Mutating a nanobody against a DUF6477 family protein from Planktomarina

The target, a DUF6477 family protein or one domain of it: MRHIELRLNTLKRPKLMLEAARNGLASYDPSRHLPGLLGGSLHRSKTGQLDCLLDIEETYNRLRKEKRAEYSPARHIRYLIAILAEYSSLKKT

The starting nanobody, which is the binder: EVQLVESGGGLVQTGDSLRLSCAASGSSGLILLMAWFRQAPGKQRELVARVTFVGRTSYADFAKVRFTISRDTAKQTVYLQMSSLRPEDTAVYYCAVIDEWDFYWGQGTQVTVSS

Modelled complex:
Amino acid sequence: MRHIELRLNTLKRPKLMLEAARNGLASYDPSRHLPGLLGGSLHRSKTGQLDCLLDIEETYNRLRKEKRAEYSPARHIRYLIAILAEYSSLKKT
Amino acid sequence: EVQLVESGGGLVQTGDSLRLSCAASGSSGLILLMAWFRQAPGKQRELVARVTFVGRTSYADFAKVRFTISRDTAKQTVYLQMSSLRPEDTAVYYCAVIDEWDFYWGQGTQVTVSS
């Protein structure tokens, strides 16, 4: 938990990307969307899933900053949506 | 489609070292993450370690001191260096990969550590 909170608190991304991610929360369904982001049962714990999402999101942010042709803003935003939603879910416990 | 070729498993004695390798081929995009999992008989599959495209690593608690994950991006190959092996490390070790499209498992390689 403390590790995850630190990673989230130091997350610096463009405001428009974060706004798009927050707007996507209403349509997010972990049973439908999370398997495609993490490959099914890559991790069993919510803390582990969130840590993995953060690792992959970091890769997308690197691609964005380097202006790589492989970069997809839509996929990057999907990871940000999942991170926000899963962190919110984890806090409820 | 990503194809995973694992190697390096086998029978070793307590205290030995062993290096597992997994080569990935056939990805049409970037490989975002490569990982090792293990599953002992009758137990749940558990993460051992993972490494991302940018080089960030993460380890399970039992692996942090004794195991090292690394990646050769040019060869699209992930390694797991295991040292000070114990009988409780006996398991099938699975390579796993996430590319831009999907998630893939290898068939696994058996590691057996005898007393």
């Amino acid at each position: 938990m403390r590790h995850i909170e630190l990673r989230l608190n130091t997350l610096k991304r463009p405001k428009l990307m974060l706004e798009a991610a927050r707007n996507g929360l209403a349509s997010y369904d972990p049973s439908r969307h999370l398997p495609g982001l993490l490959g099914g049962s890559l991790h069993r714990s919510k803390t582990g899933q969130l840590d993995c999402l953060l690792d992959i999101e970091e890769t997308y942010n690197r691609l964005r900053k380097e202006k790589r042709a492989e970069y997809s803003p839509a996929r990057h935003i999907r990871y940000l949506i999942a991170i926000l939603a899963e962190y919110s879910s984890l806090k409820k416990t | 489609e990503v194809q995973l070729v694992e190697s390096g498993g086998g029978l070793v004695q307590t205290g030995d070292s062993l290096r597992l390798s997994c080569a990935a081929s056939g990805s049409s995009g970037l490989i975002l993450l490569m990982a090792w999992f293990r599953q002992a008989p009758g137990k749940q599959r558990e993460l051992v370690a993972r490494v991302t495209f940018v080089g960030r690593t993460s380890y399970a608690d039992f692996a942090k001191v004794r195991f090292t994950i690394s990646r050769d991006t040019a060869k699209q190959t992930v390694y797991l260096q295991m040292s000070s092996l114990r009988p409780e490390d006996t398991a099938v070790y699975y390579c796993a990969v996430i590319d831009e499209w999907d998630f893939y498992w290898g068939q696994g390689t058996q590691v057996t550590v005898s007393s």

The target's site is mostly helical. It offers acidic D51, D55 and E58, basic R7, R62 and R75, nonpolar L38, C52, I56 and L63, and hydroxyl-bearing T59 and Y60, with G39, L42, H43, R44 and E70 in loops. Numbering is sequential along each chain and follows no antibody scheme. All structures and effects here come from computation, and none from experiment. Each variant is made from the running best and compared with it, and mutations are always in the binder.

Problem: Does R50→S reduce the binder's affinity for the target?

Solution: Yes, predicted affinity falls sharply. R50, in CDR2, forms salt bridges with target D51 and D55 and lies against C52. Serine is short and uncharged, so it probably leaves those acids without a partner, and the variant cannot be placed with confidence. R50 stays.

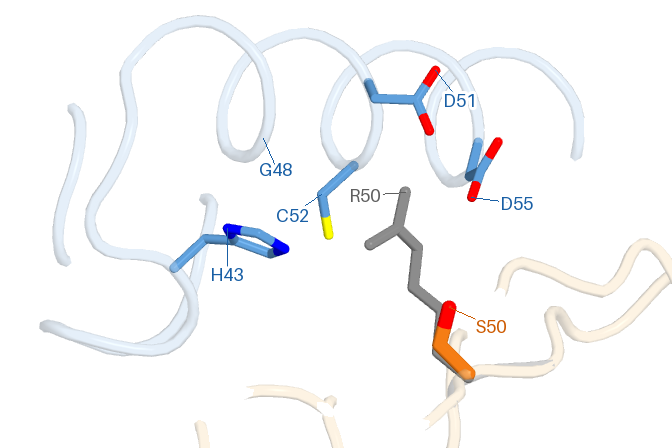
R50→S laid onto the earlier pose near target D51, C52 and D55, with the old side chain gray, the new one orange and target residues blue. Each close-up shows one of several predicted models, with close polar atoms joined by dashes; a bond that most other predictions lack is treated as absent in the text.

Problem: Please excuse the basic question, but what does L30→Q do to affinity for the target?

Solution: It greatly reduces predicted affinity. L30, in CDR1, makes a nonpolar contact with target L63. A polar amide presumably suits that neighbor poorly, though no reliable pose emerges to show it. L30 is retained.

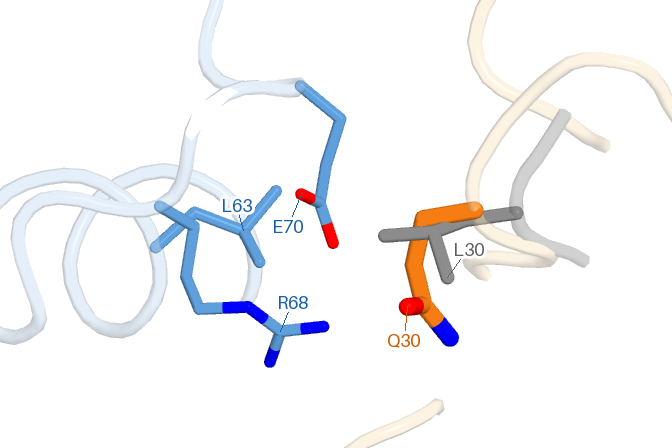
L30→Q with target L63, R68 and E70.

Problem: Could you tell me whether F103→L improves this binder's affinity?

Solution: Yes, computed affinity improves. F103, in CDR3, touches target G39 and L42. Leucine keeps the G39 contact, while binder W105 now meets L42. The smaller nonpolar side chain may let this region settle more easily against the target loop. This variant becomes the running best.

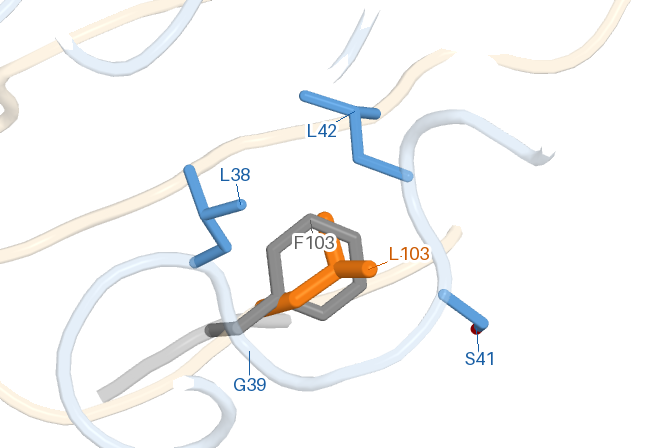
F103→L with target L38, G39, S41 and L42.

Problem: Does the L33→N variant show enhanced affinity over the running best?

Solution: No, predicted affinity is much diminished. L33, in CDR1, rests against target I56. Asparagine is close in size, but its amide needs hydrogen bonds that an isoleucine side chain cannot offer. That may be why the binding geometry becomes uncertain. The mutation is dropped.

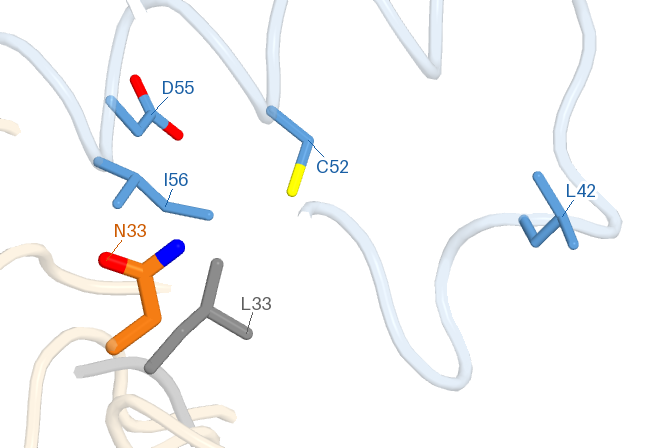
L33→N with target L42, C52, D55 and I56.

Problem: Is binding impaired by L33→I/V54→L?

Solution: Not at all; it is predicted to be enhanced. I33 keeps target I56 and also reaches L42. In CDR2, L54 adds target E58 to the T59 and R62 contacts that valine made. Binder E100 gains a hydrogen bond to target Y60 and a salt bridge with R75, and binder R50 leans on target H43, although binder L47, R56 and W105 lose some packing. The fit seems to improve broadly, and neither mutation can be credited alone. Both are carried forward.

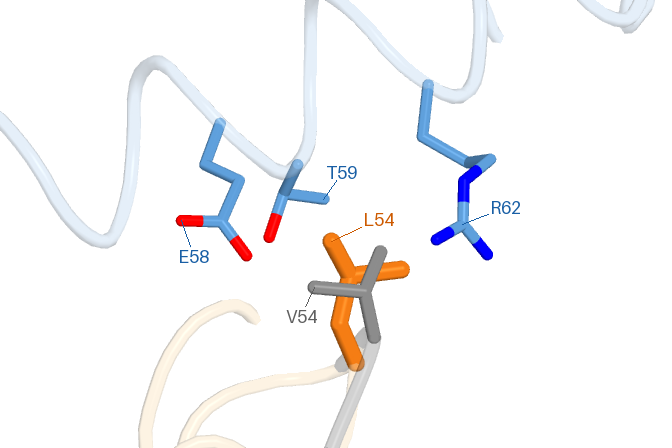
V54→L with target E58, T59 and R62.

Problem: Does R50→P/L54→H reduce affinity?

Solution: Yes, modelled affinity drops steeply. Proline cannot supply R50's salt bridges to target D51 and D55 or its hydrogen bond to H43, and it may distort the strand. Histidine brings a polar ring to where L54 meets target E58, T59 and R62. There is no trustworthy pose. Losing arginine could suffice, given R50→S, but the effects are not separated. Neither mutation is kept.

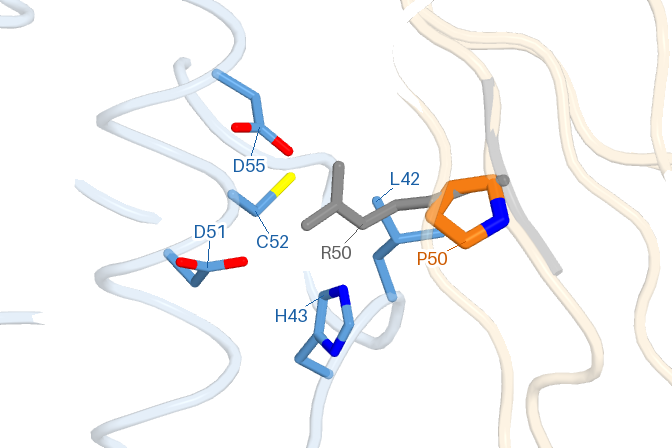
R50→P laid onto the earlier pose near target H43, D51 and D55.

Problem: What does T52→I do to affinity?

Solution: It reduces it greatly in the prediction. Both side chains touch target D55 from CDR2, but with isoleucine, packing is lost between binder R50 and target H43, binder R56 and target D55, and binder E100 and target R75. A larger, wholly nonpolar group probably crowds the aspartate and unsettles the interface. T52 stays.

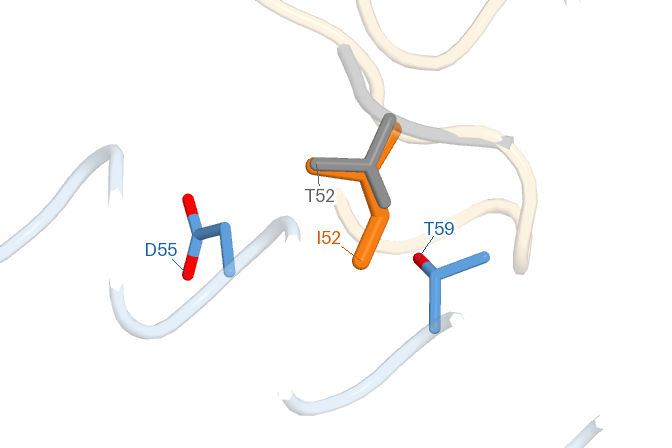
T52→I with target D55 and T59.

Problem: Could you tell me whether L32→I improves affinity?

Solution: No, expected affinity drops a long way. L32, in CDR1, nestles against target I56 and Y60, and its replacement yields no dependable binding arrangement. Isoleucine is equally large and nonpolar but branches nearer the backbone, which suggests that shape matters here. L32 remains.

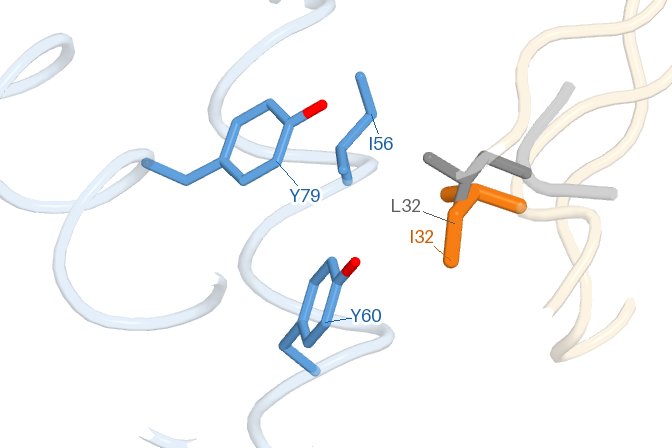
L32→I with target I56, Y60 and Y79.

Problem: Does the I33→V/F53→I variant show enhanced affinity over the running best?

Solution: No, computed affinity is greatly diminished. The shorter V33 still touches target I56 but no longer reaches L42. In CDR2, I53 meets target T59 just as phenylalanine does. The lost nonpolar contact may contribute, but the change at 53 could also be responsible. Both are discarded.

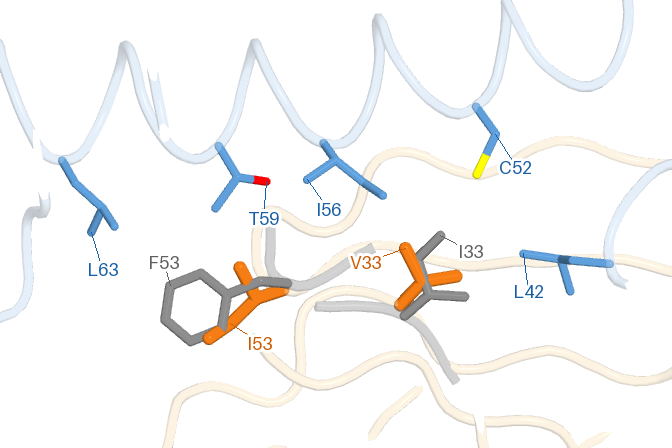
I33→V/F53→I with target L42, I56, T59 and L63.

Problem: Is binding impaired by E100→D?

Solution: Yes, it is predicted to be impaired. Aspartate at this CDR3 position preserves the hydrogen bond to target Y60 and the backbone hydrogen bond to R75, but loses the salt bridge and packing with R75. The charge is unchanged, so shorter reach is the likely cause. E100 is kept.

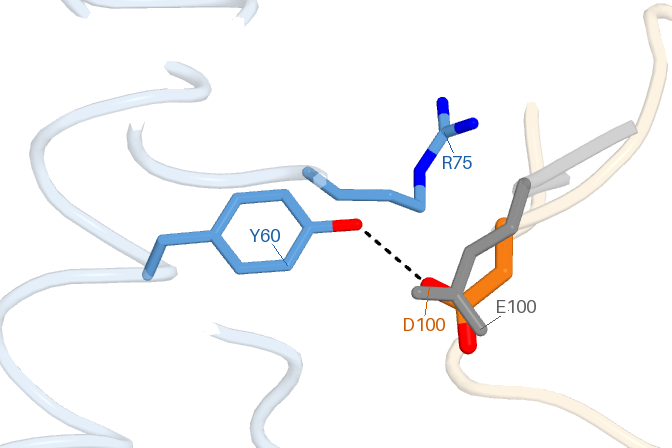
E100→D with target Y60 and R75.

Problem: Does I98→L reduce affinity?

Solution: No, predicted affinity increases. I98, in CDR3, contacts target L38 and L42, whereas leucine contacts only L38. Binder L47 also replaces binder R50 in packing against target H43. These shifts do not clearly explain the gain, though leucine's shape may suit the nonpolar patch better. The running best now carries L98.

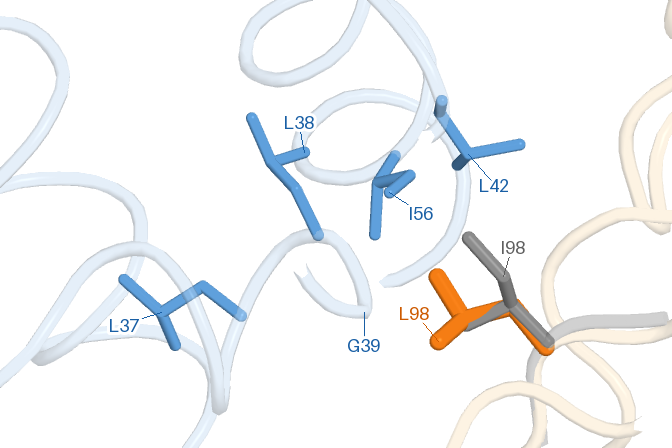
I98→L with target L37, L38, G39 and L42.

Problem: What does L98→D do to affinity?

Solution: It sharply lowers modelled affinity. A carboxylate replaces the hydrocarbon that lies against target L38, and the binder's placement becomes unreliable. Shielding a charge from water beside nonpolar residues is costly, which probably accounts for the loss. L98 stays.

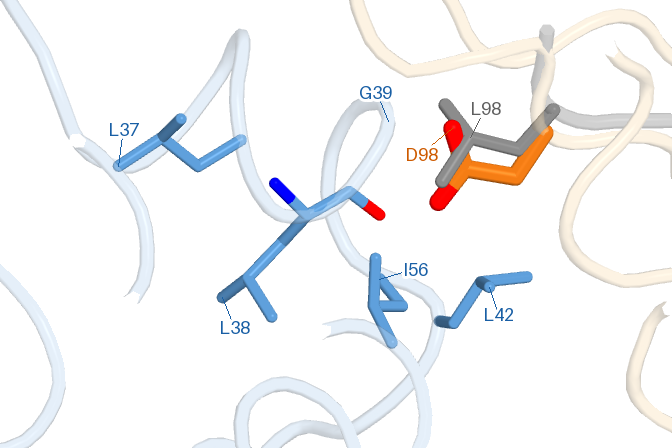
L98→D with target L37, L38, L42 and I56.

Problem: Could you tell me whether I33→L/L103→S improves affinity?

Solution: No, computed affinity drops. Position 33 touches target I56 before and after, and position 103 likewise keeps target G39, so the contacts do not explain the result. Serine offers less nonpolar surface, but its effect cannot be separated from the return to L33. Neither mutation is adopted.

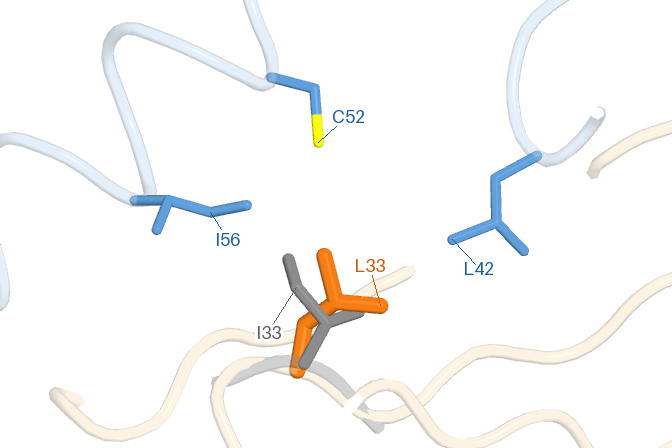
I33→L with target L42, C52 and I56.

Problem: Does the L54→S variant show enhanced affinity over the running best?

Solution: No, predicted affinity is comparable. Serine gives up leucine's contacts with target E58 and R62 but stays against T59, forming side-chain and backbone hydrogen bonds with it. Binder R50 also gains packing with target D55, and binder F53 with target L63. These gains appear to offset the losses. The running best keeps L54.

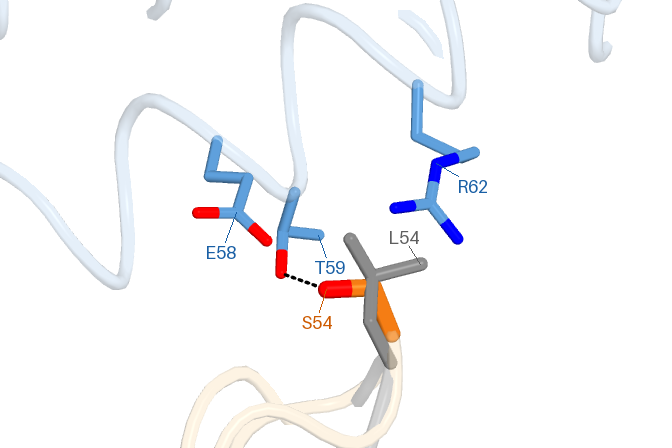
L54→S with target E58, T59 and R62.

Problem: Is binding impaired by T52→S/F53→L?

Solution: Not at all; the prediction is that it improves. S52 only grazes target D55 and T59, where threonine pressed against D55, and L53 keeps the T59 contact. Elsewhere, binder L30 meets target E70, binder I33 meets target C52, and framework R45 of the binder gains a backbone hydrogen bond to target R44. Less bulk in CDR2 may allow a closer fit, though either mutation could be the cause. Both enter the running best.

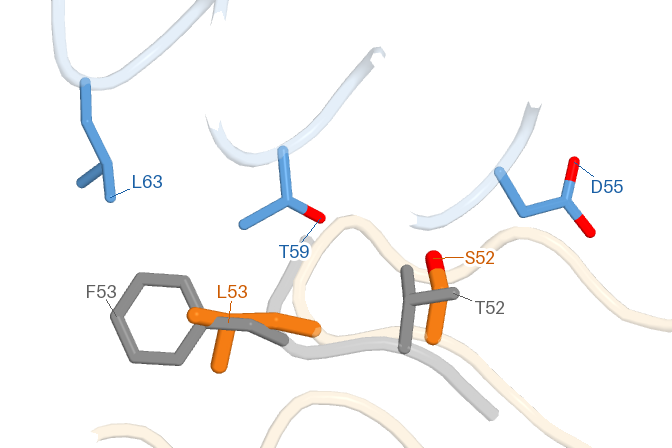
T52→S/F53→L with target D55, T59 and L63.

Problem: Does R50→F reduce affinity?

Solution: Yes, expected affinity decreases greatly, and no convincing pose is found. Phenylalanine offers bulk but cannot pair with target D51 and D55 or replace arginine's hydrogen bond to H43. Together with R50→S, this suggests that the position needs arginine's charge and hydrogen bonding as well as its size. R50 is retained.

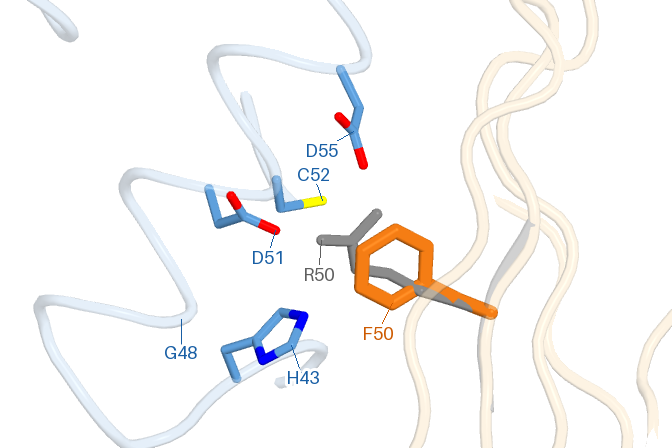
R50→F laid onto the earlier pose near target H43, D51, C52 and D55.

Problem: What does R56→K do to affinity?

Solution: It leaves predicted affinity about the same. R56, in CDR2, lies along target D55 and forms a salt bridge with E58. Lysine trades the D55 packing for a salt bridge and keeps the one with E58. Both sit near the like charge of target R7. Either cation seems to serve, and R56 stays.

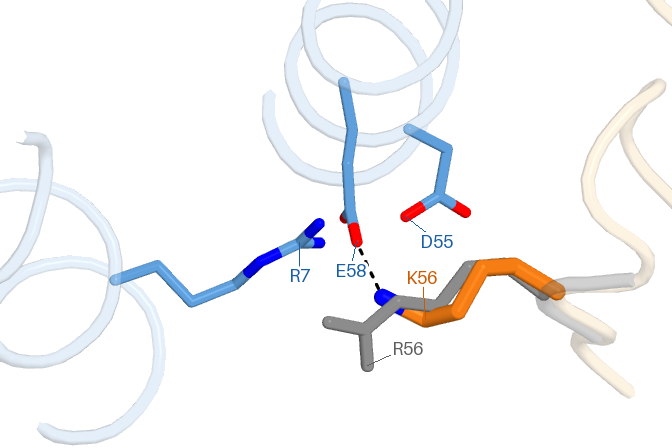
R56→K with target R7, D55 and E58.

Problem: Could you tell me whether L53→Q improves affinity?

Solution: No, modelled affinity is roughly steady. Glutamine touches target T59 as leucine does. Threonine is partly polar, which may explain why an amide is tolerated beside it. The running best keeps L53.

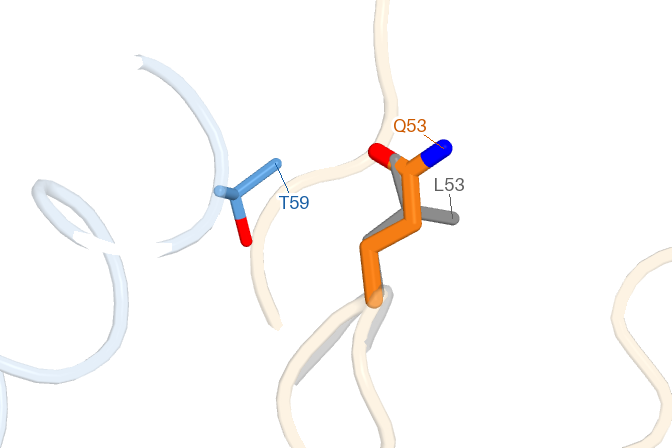
L53→Q with target T59.

Problem: Does the S52→H/L98→V variant show enhanced affinity over the running best?

Solution: No, predicted affinity is far lower. Histidine puts a ring where serine just brushes target D55 and T59, and valine shortens a side chain that in the running best reaches target L38 and L42. Crowding at 52, a gap at 98, or both could be responsible, and the pose is too uncertain to tell. Neither mutation is kept.

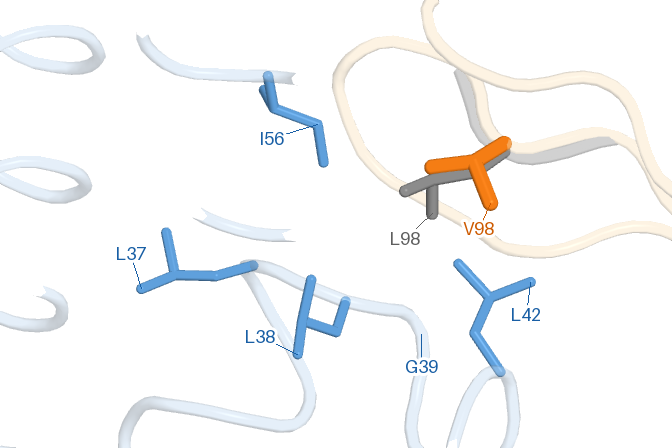
L98→V laid onto the earlier pose near target L37, L38 and L42.

The best design overall carries L33→I/T52→S/F53→L/V54→L/I98→L/F103→L. It has a confidently modelled interface and is predicted to bind far better than the starting nanobody.

Its sequence: EVQLVESGGGLVQTGDSLRLSCAASGSSGLILIMAWFRQAPGKQRELVARVSLLGRTSYADFAKVRFTISRDTAKQTVYLQMSSLRPEDTAVYYCAVLDEWDLYWGQGTQVTVSS

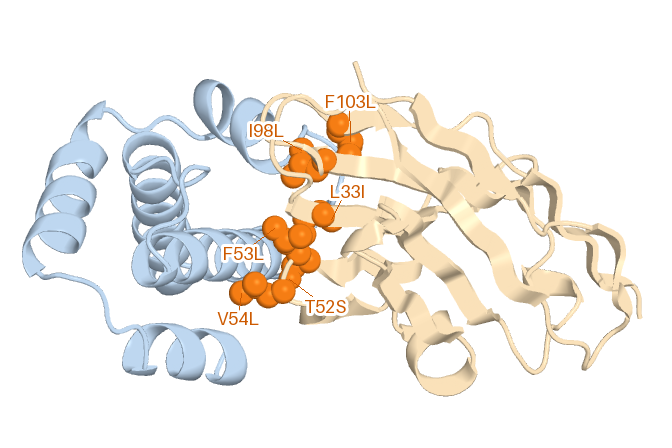
The whole final complex, with the target pale blue, the binder pale orange and the side chains that differ from the start as orange spheres.

For this target, the predictions favor well-placed charges alongside closely fitted nonpolar side chains. Binder position 50 calls for arginine, facing target D51, D55 and H43. Position 100 favors glutamate, which bonds to target Y60 and is long enough to pair with R75. At 56, arginine or lysine can serve beside target D55 and E58.

The favored nonpolar residues are L32 against target I56 and Y60, I33 against L42, C52 and I56, L98 against L38 and L42, and L103 against G39 and L42. Leucine also fares much better than glutamine at 30. Branching needs testing at each position, since leucine beats isoleucine at both 32 and 98, while I33 arrives as part of a beneficial pair. Position 52 appears to need a small side chain next to target D55. Positions 53 and 54 are more forgiving, accepting glutamine and serine respectively beside target T59.

The predictions argue against removing R50, shortening E100, adding bulk at 52, and placing polar or charged groups at 30, 33 or 98.